The starting design was an 86-residue minibinder that sat against a bacterial antibiotic biosynthesis monooxygenase, using three helices and its C-terminal tail. All structures and binding effects described here were predicted by computation, and none is an experimental finding.

Target sequence: MSYVRLRGELLCHSEAEREIMLGHLQCHIDLTRAEPGCVSFEVLPTDDPMVWRVEETFVDVTAFEMHRTRVARSEWGRLTVGIGRRYEIEGADTQTPPPFQEGTAGVSE

Starting design: GPSDKDYSEVFRIFKKYLSDDQLRDIYLKFYKDPKKKIKKGKKDILKLLKKSGATKEELEAVDKILDKFIDDPEEFLEIILMLIVF

Computed backbone of the complex, before any changes:
């Protein structure tokens, strides 16, 4: 099984956090789905308006680690860091660090 | 500054011993002035790692590597974000 799958939740602690998350969510979805190794990326509401379900699938560990790197450098990552997160990852060695990419010069930060 | 091996070592140790909630709390305490917070808050990180079972060798490695991040404090914050955001 080469695919990497993340299933998780975003847990907003306040309406202010929810508004920030929702204000940047579509851009995050669009950028994630545009990644070459992204098979699927979904963010779905739940019965609790503060809780949002996330399901992600990537073709392999390399694609998933490239996704993590892009998100860590993105406005989404910085603005939503305070939101609670619970998740499980299948198909990845989560202790394997992403490569250090100081030379990723094409990514605006 | 930190080498690729230093980066990988901190990532591995933080992922092994710290929860996502602990990592988020570190980020939120550090992000406004990360250089100062690495200098003054390093002992709090080491205490968390020790309580979580990190070995003496792992604690010594983090101690040395965090000192190197004083010169590149935003890269330390990026490690933490890589561990928690999606």
């Amino acid at each position: 099984m080469s695919y990497v799958r993340l299933r998780g939740e975003l847990l907003c602690h306040s309406e202010a956090e929810r508004e920030i998350m929702l204000g940047h969510l579509q851009c995050h979805i669009d950028l994630t789905r545009a990644e070459p190794g992204c098979v699927s990326f979904e963010v779905l509401p739940t019965d609790d308006p503060m809780v949002w379900r996330v399901e992600e699938t990537f073709v392999d560990v390399t694609a998933f680690e490239m996704h993590r790197t892009r998100v860590a450098r993105s406005e989404w990552g910085r603005l939503t860091v305070g939101i609670g997160r619970r998740y499980e990852i299948e198909g990845a060695d989560t202790q394997t660090p992403p490569p250090f990419q100081e030379g990723t010069a094409g990514v605006s930060e | 500054g930190p080498s690729d091996k230093d980066y990988s070592e901190v990532f591995r140790i933080f992922k092994k011993y710290l929860s996502d909630d602990q990592l988020r709390d570190i980020y939120l305490k550090f992000y406004k002035d990360p250089k100062k917070k690495i200098k003054k808050g390093k002992k709090d990180i080491l205490k968390l790692l020790k309580k979580s079972g990190a070995t003496k060798e792992e604690l010594e490695a983090v101690d040395k590597i965090l000192d190197k991040f004083i010169d590149d404090p935003e890269e330390f914050l990026e490690i933490i974000l890589m561990l928690i955001v999606f």

Binder helix 1 followed a proline-rich target loop, with D4 and Y7 against target F100, S8 and F11 at target P97, and K15 at target T94. Helix 2 brought R24 and Y27 to target V81. In helix 5, L81 and I84 also met target V81, M82 lay among target T69, A72 and P98, and E78 formed a salt bridge with target R73. The binder ended in V85 and F86, the latter reaching target strand residues including L6, R85 and Y87.

## Mutant 1: S8K

S8K in binder helix 1 left predicted affinity about the same. Serine had rested against target P97, whereas lysine only grazed target E109. Binder K15 also lost its proximity to the similarly charged target R68, without evident benefit. The starting design was retained.

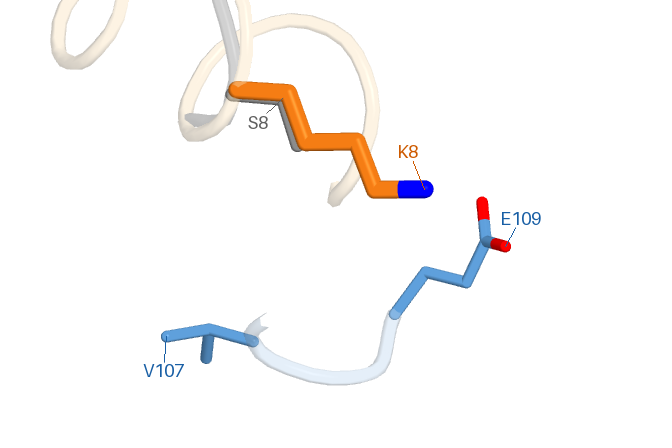
S8K near target V107 and E109, with the old binder overlaid on the new pose, the old side chain gray, the new one orange and target residues blue. Each close-up shows one of several predicted models, with close polar atoms joined by dashes; the text follows the consensus of the predictions, so the two can differ.

## Mutant 2: E78L

Predicted affinity held steady with E78L in helix 5. Leucine exchanged the salt bridge for packing against target A72 and R73, while binder M82 lost contact with target T69. These changes may have offset one another, and the mutation was not kept.

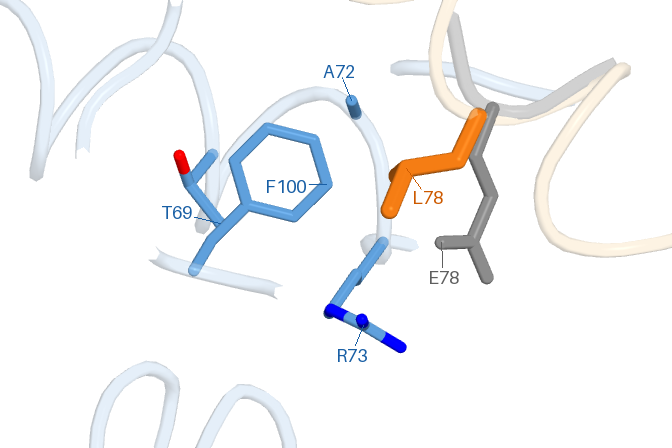
E78L beside target T69, A72, R73 and F100.

## Mutant 3: R24T

R24T in helix 2 made little difference to predicted affinity. The long arginine had lain against target V81 and G82, which threonine scarcely reached, and the binder's tail lost some contacts too. These interactions apparently contributed little in this pose. Arginine stayed.

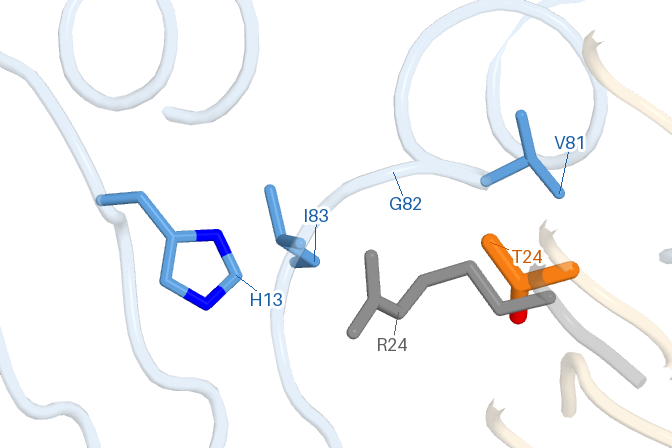
R24T with target H13, V81, G82 and I83.

## Mutant 4: F86H

With F86H at the binder's C-terminus, predicted affinity decreased. Phenylalanine had contacted nonpolar target residues including L6, L10 and V54. The smaller, more polar histidine may have suited them less well, but the mutant could not be placed reliably, so this explanation was tentative. It was set aside.

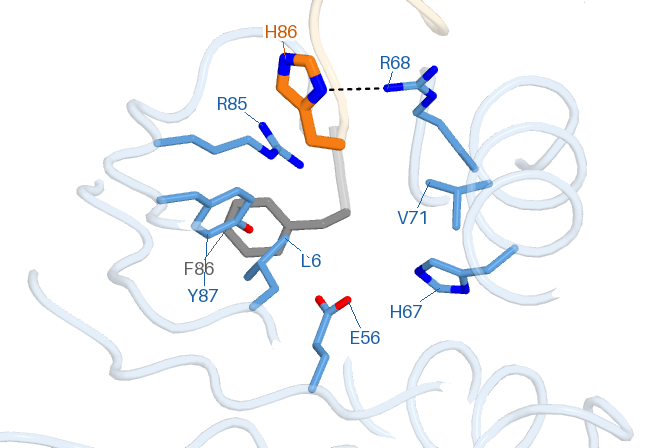
F86H among target residues including L6, E56, R85 and Y87.

## Mutant 5: Y27I

Y27I in helix 2 decreased predicted affinity and was dropped. Tyrosine had leaned on target V81, and its broad ring may have covered that side chain better than a branched isoleucine could. The mutant's position was too uncertain to confirm this.

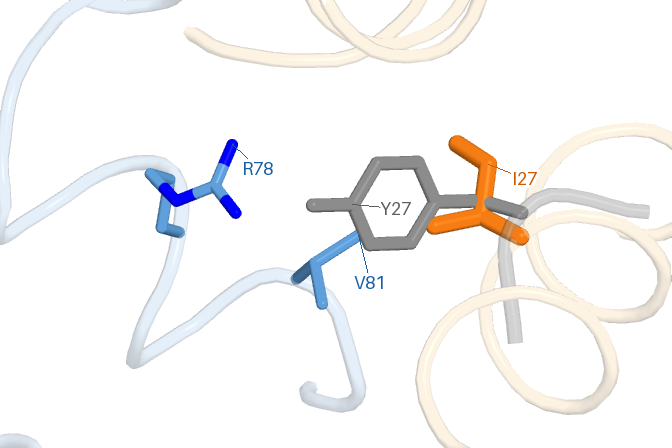
Y27I beside target R78 and V81.

## Mutant 6: F86Y

F86Y produced a large increase in predicted affinity. The binder shifted, and tyrosine kept target L6 and Y87 as neighbors while exchanging the others for F64, R68, I89 and T94. Binder V85 gained contact with target V81, and binder K15 no longer sat near target R68.

Tyrosine adds only a hydroxyl to phenylalanine, but a polar tip can change where a ring settles. No hydrogen bond from that hydroxyl appeared, so the benefit probably lay in the new packing. This mutant became the best design so far.

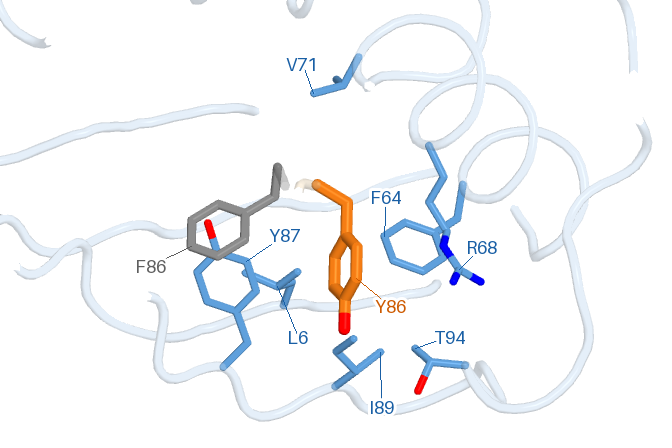
F86Y among target L6, F64, R68, V71, Y87, I89 and T94.

## Mutant 7: I84T

Adding I84T to the F86Y design decreased predicted affinity. Isoleucine, at the end of helix 5, had pressed against target V81, while threonine only brushed V81 and R85. Binder R24 also lost a hydrogen bond to the backbone of target V81. A smaller, polar side chain seemed a poor partner for this valine, and isoleucine was retained.

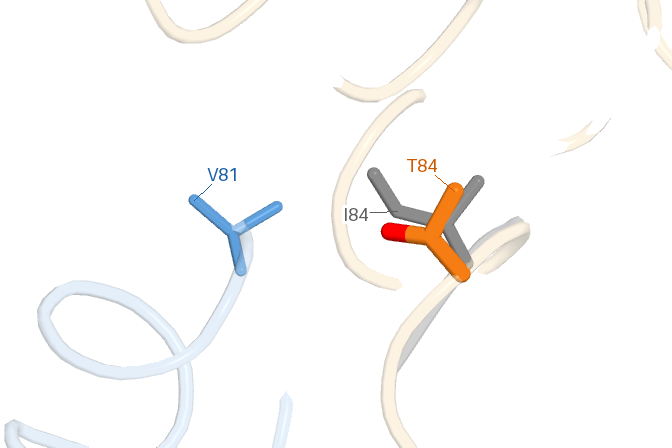
I84T next to target V81.

## Mutant 8: S8T

Predicted affinity was essentially unchanged by S8T. With its extra methyl group, threonine made fuller contact with target P97, which serine now only skimmed. However, binder F11 lost contact with target P98, possibly canceling any gain. Serine stayed.

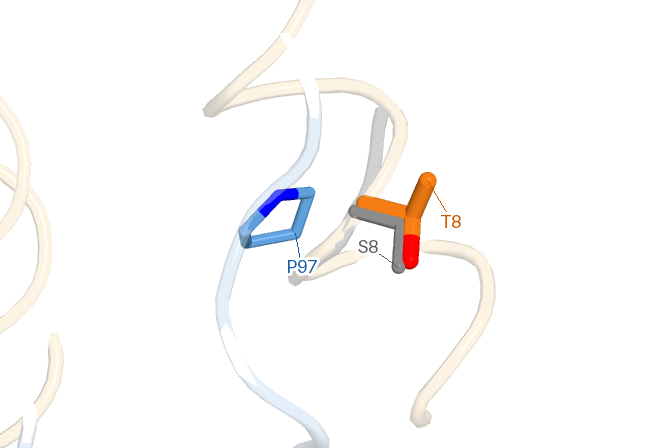
S8T next to target P97.

## Mutant 9: Y86L

Y86L brought a decrease in predicted affinity. Leucine left the tyrosine's site for target V71, G77 and R85, and formed backbone hydrogen bonds with target R85 and Y87. These apparently could not replace the packing of the aromatic ring, suggesting that hydrophobicity alone was insufficient. Tyrosine was kept.

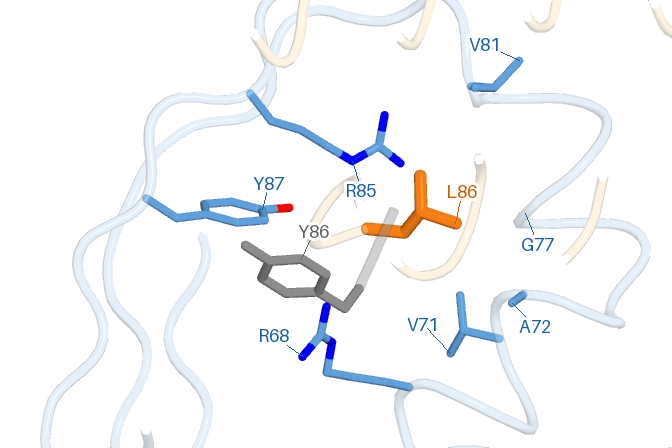
Y86L among target residues including V71, G77, R85 and Y87.

## Mutant 10: Y86S

Predicted affinity decreased sharply with Y86S, which was discarded. Serine kept a hydroxyl but lacked the ring that had contacted target L6, F64 and Y87. No dependable binding geometry emerged, although the outcome suggested that a hydroxyl was of little use here without the ring.

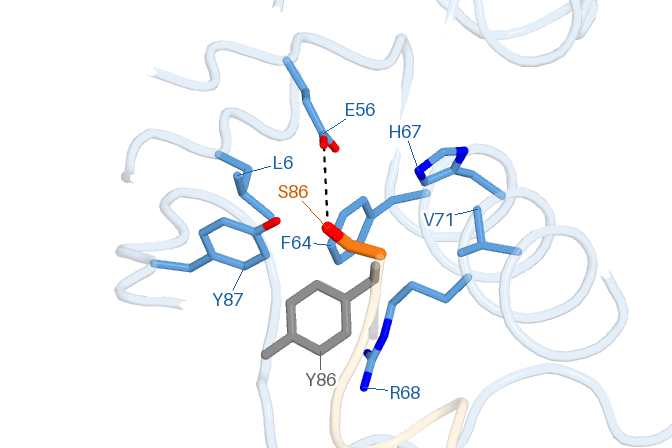
Y86S with target residues including L6, F64, R68 and Y87.

## Mutant 11: E78I

E78I greatly increased predicted affinity. Isoleucine gave up the salt bridge and lay against target A72 and R73. Binder E75 now paired with that arginine, and binder M82 gained contact with target F100. The interface thus seemed to acquire nonpolar packing while preserving a charge pair.

Leucine had been neutral at this position, but it was tested before F86Y shifted the pose. The difference could therefore reflect side-chain shape, the surrounding design or both. The best design so far now carried E78I and F86Y.

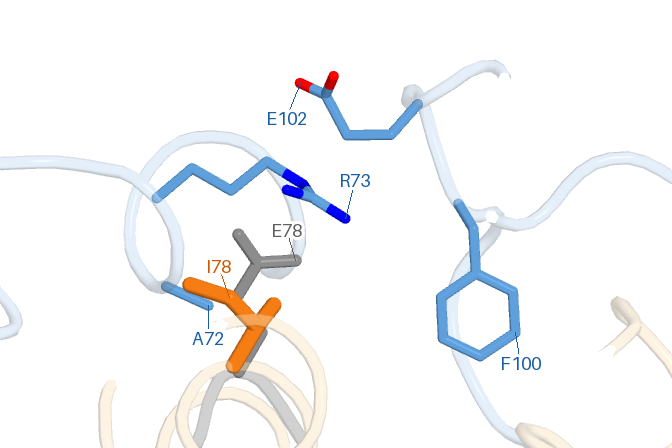
E78I beside target A72, R73, F100 and E102.

## Mutant 12: Y7K

An increase in predicted affinity followed Y7K in helix 1. Lysine contacted target F100 as tyrosine had, and binder D4 and I79 now joined it around that ring. Its flexible hydrocarbon stem may have supplied packing while making room for these neighbors. Y7K was carried forward with E78I and F86Y.

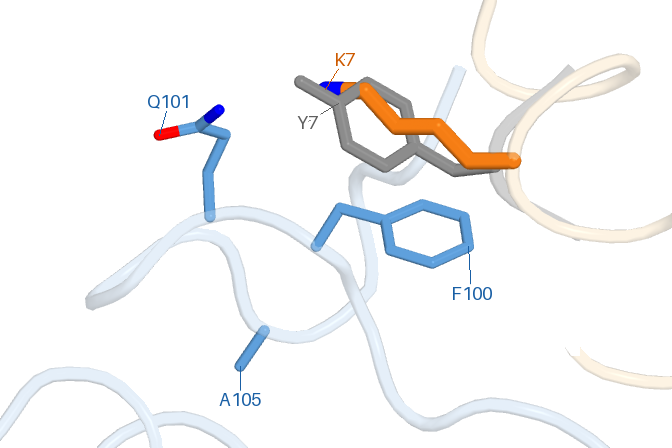
Y7K near target F100, Q101 and A105.

## Mutant 13: K15H

K15H in helix 1 had no appreciable effect on predicted affinity. Histidine reproduced lysine's hydrogen bond to target T94 and its packing against T94 and Q95, while binder F11 gained contact with target Q95. Either polar side chain seemed adequate, and lysine remained.

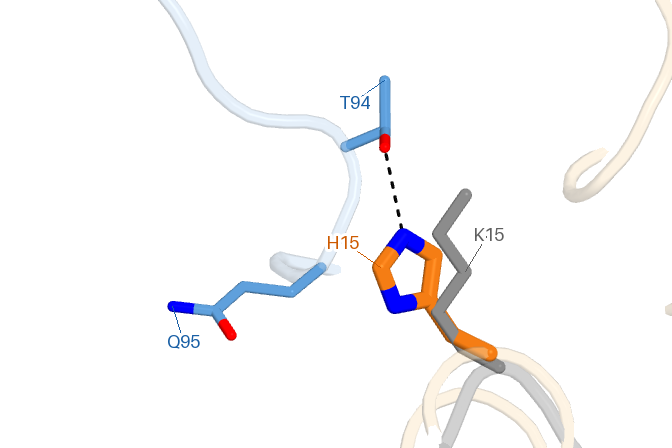
K15H beside target T94 and Q95.

## Mutant 14: K7G

K7G decreased predicted affinity relative to the best design so far. Without a side chain, glycine made only glancing contact with target F100. The lost packing was a likely cause, perhaps compounded by glycine's tendency to destabilize helices. Lysine was retained.

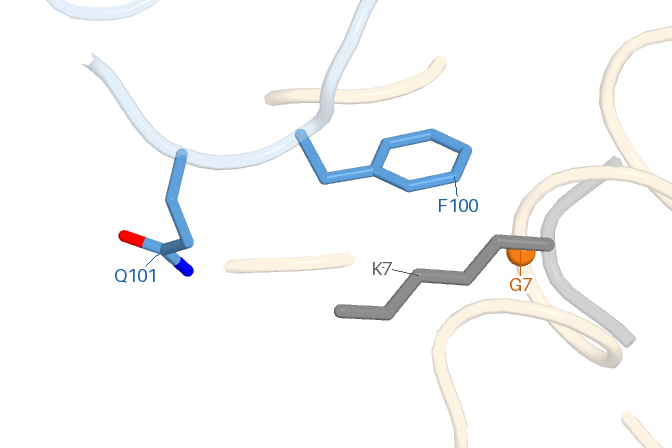
K7G near target F100 and Q101.

## Mutant 15: F11L

F11L in helix 1 caused a large decrease in predicted affinity. Phenylalanine had spanned target T96, P97 and P98, but leucine reached only P97. Binder K15 and Y86 also lost interactions with target T94, as did binder M82 with target T69. Aromatic rings stack well against proline, and this one may have held the loop in place for its neighbors. Phenylalanine stayed.

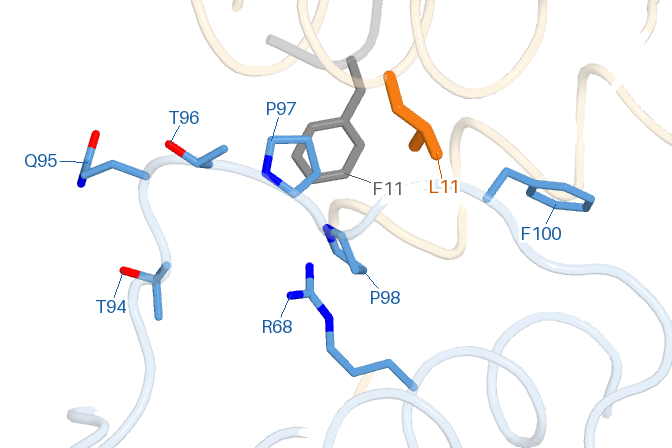
F11L along target residues including T94, T96, P97 and P98.

## Mutant 16: Y27E

With Y27E, predicted affinity decreased steeply. Glutamate still contacted target V81, and binder Y31 even gained a hydrogen bond and packing with target R78, so the contacts alone did not explain the result. One possibility was the cost of stripping water from a charged group beside a nonpolar valine. The mutation was rejected.

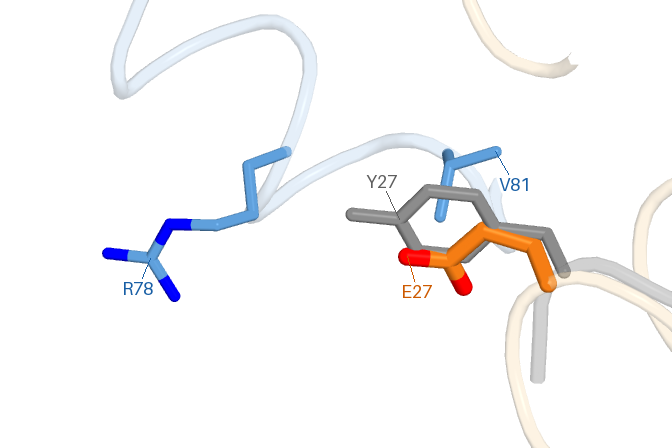
Y27E beside target R78 and V81.

## Mutant 17: M82L

M82L in helix 5 left predicted affinity roughly level. Leucine preserved contacts with target A72, P98 and F100 but not T69, and binder I78 lost contact with target A72. The remaining nonpolar packing appeared sufficient, but offered no advantage, so methionine was kept.

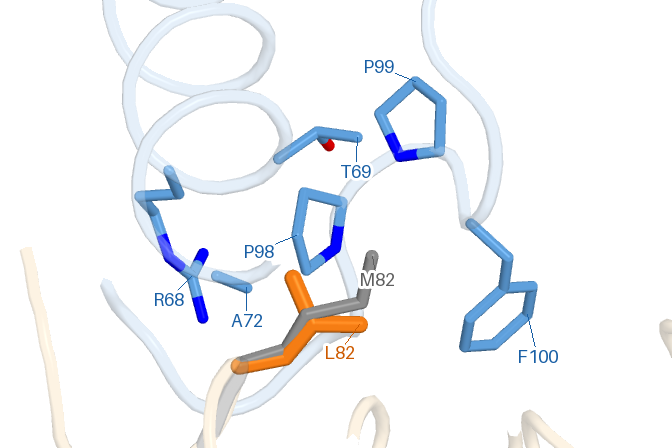
M82L among target R68, T69, A72, P98, P99 and F100.

## The final design and the target's preferences

The best design overall combined Y7K, E78I and F86Y, and its predicted affinity was far higher than that of the start.

Final design: GPSDKDKSEVFRIFKKYLSDDQLRDIYLKFYKDPKKKIKKGKKDILKLLKKSGATKEELEAVDKILDKFIDDPEEFLIIILMLIVY

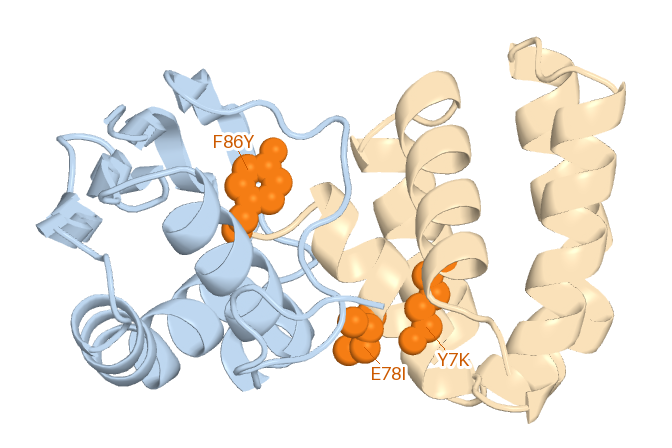
The final complex, with the target pale blue, the binder pale orange and the side chains of Y7K, E78I and F86Y as orange spheres.

The predictions favored aromatic side chains at three binder positions: tyrosine at 86 against target L6, Y87 and I89, phenylalanine at 11 along the proline-rich loop, and tyrosine at 27 against target V81. They also favored isoleucine at binder position 84, beside that same valine, and at 78, against target A72 and R73, with binder E75 supplying the salt bridge. At binder position 7, lysine was the best of the tested partners for target F100.

Binder positions 8, 15, 24 and 82 tolerated the substitutions tried. The changes to avoid, according to the predictions, were histidine, leucine or serine at 86, leucine at 11, glycine at 7, isoleucine or glutamate at 27, and threonine at 84. Overall, the modelled interface favored broad, well-fitted packing, especially over the target's prolines, its V81 and the strand surface around its Y87.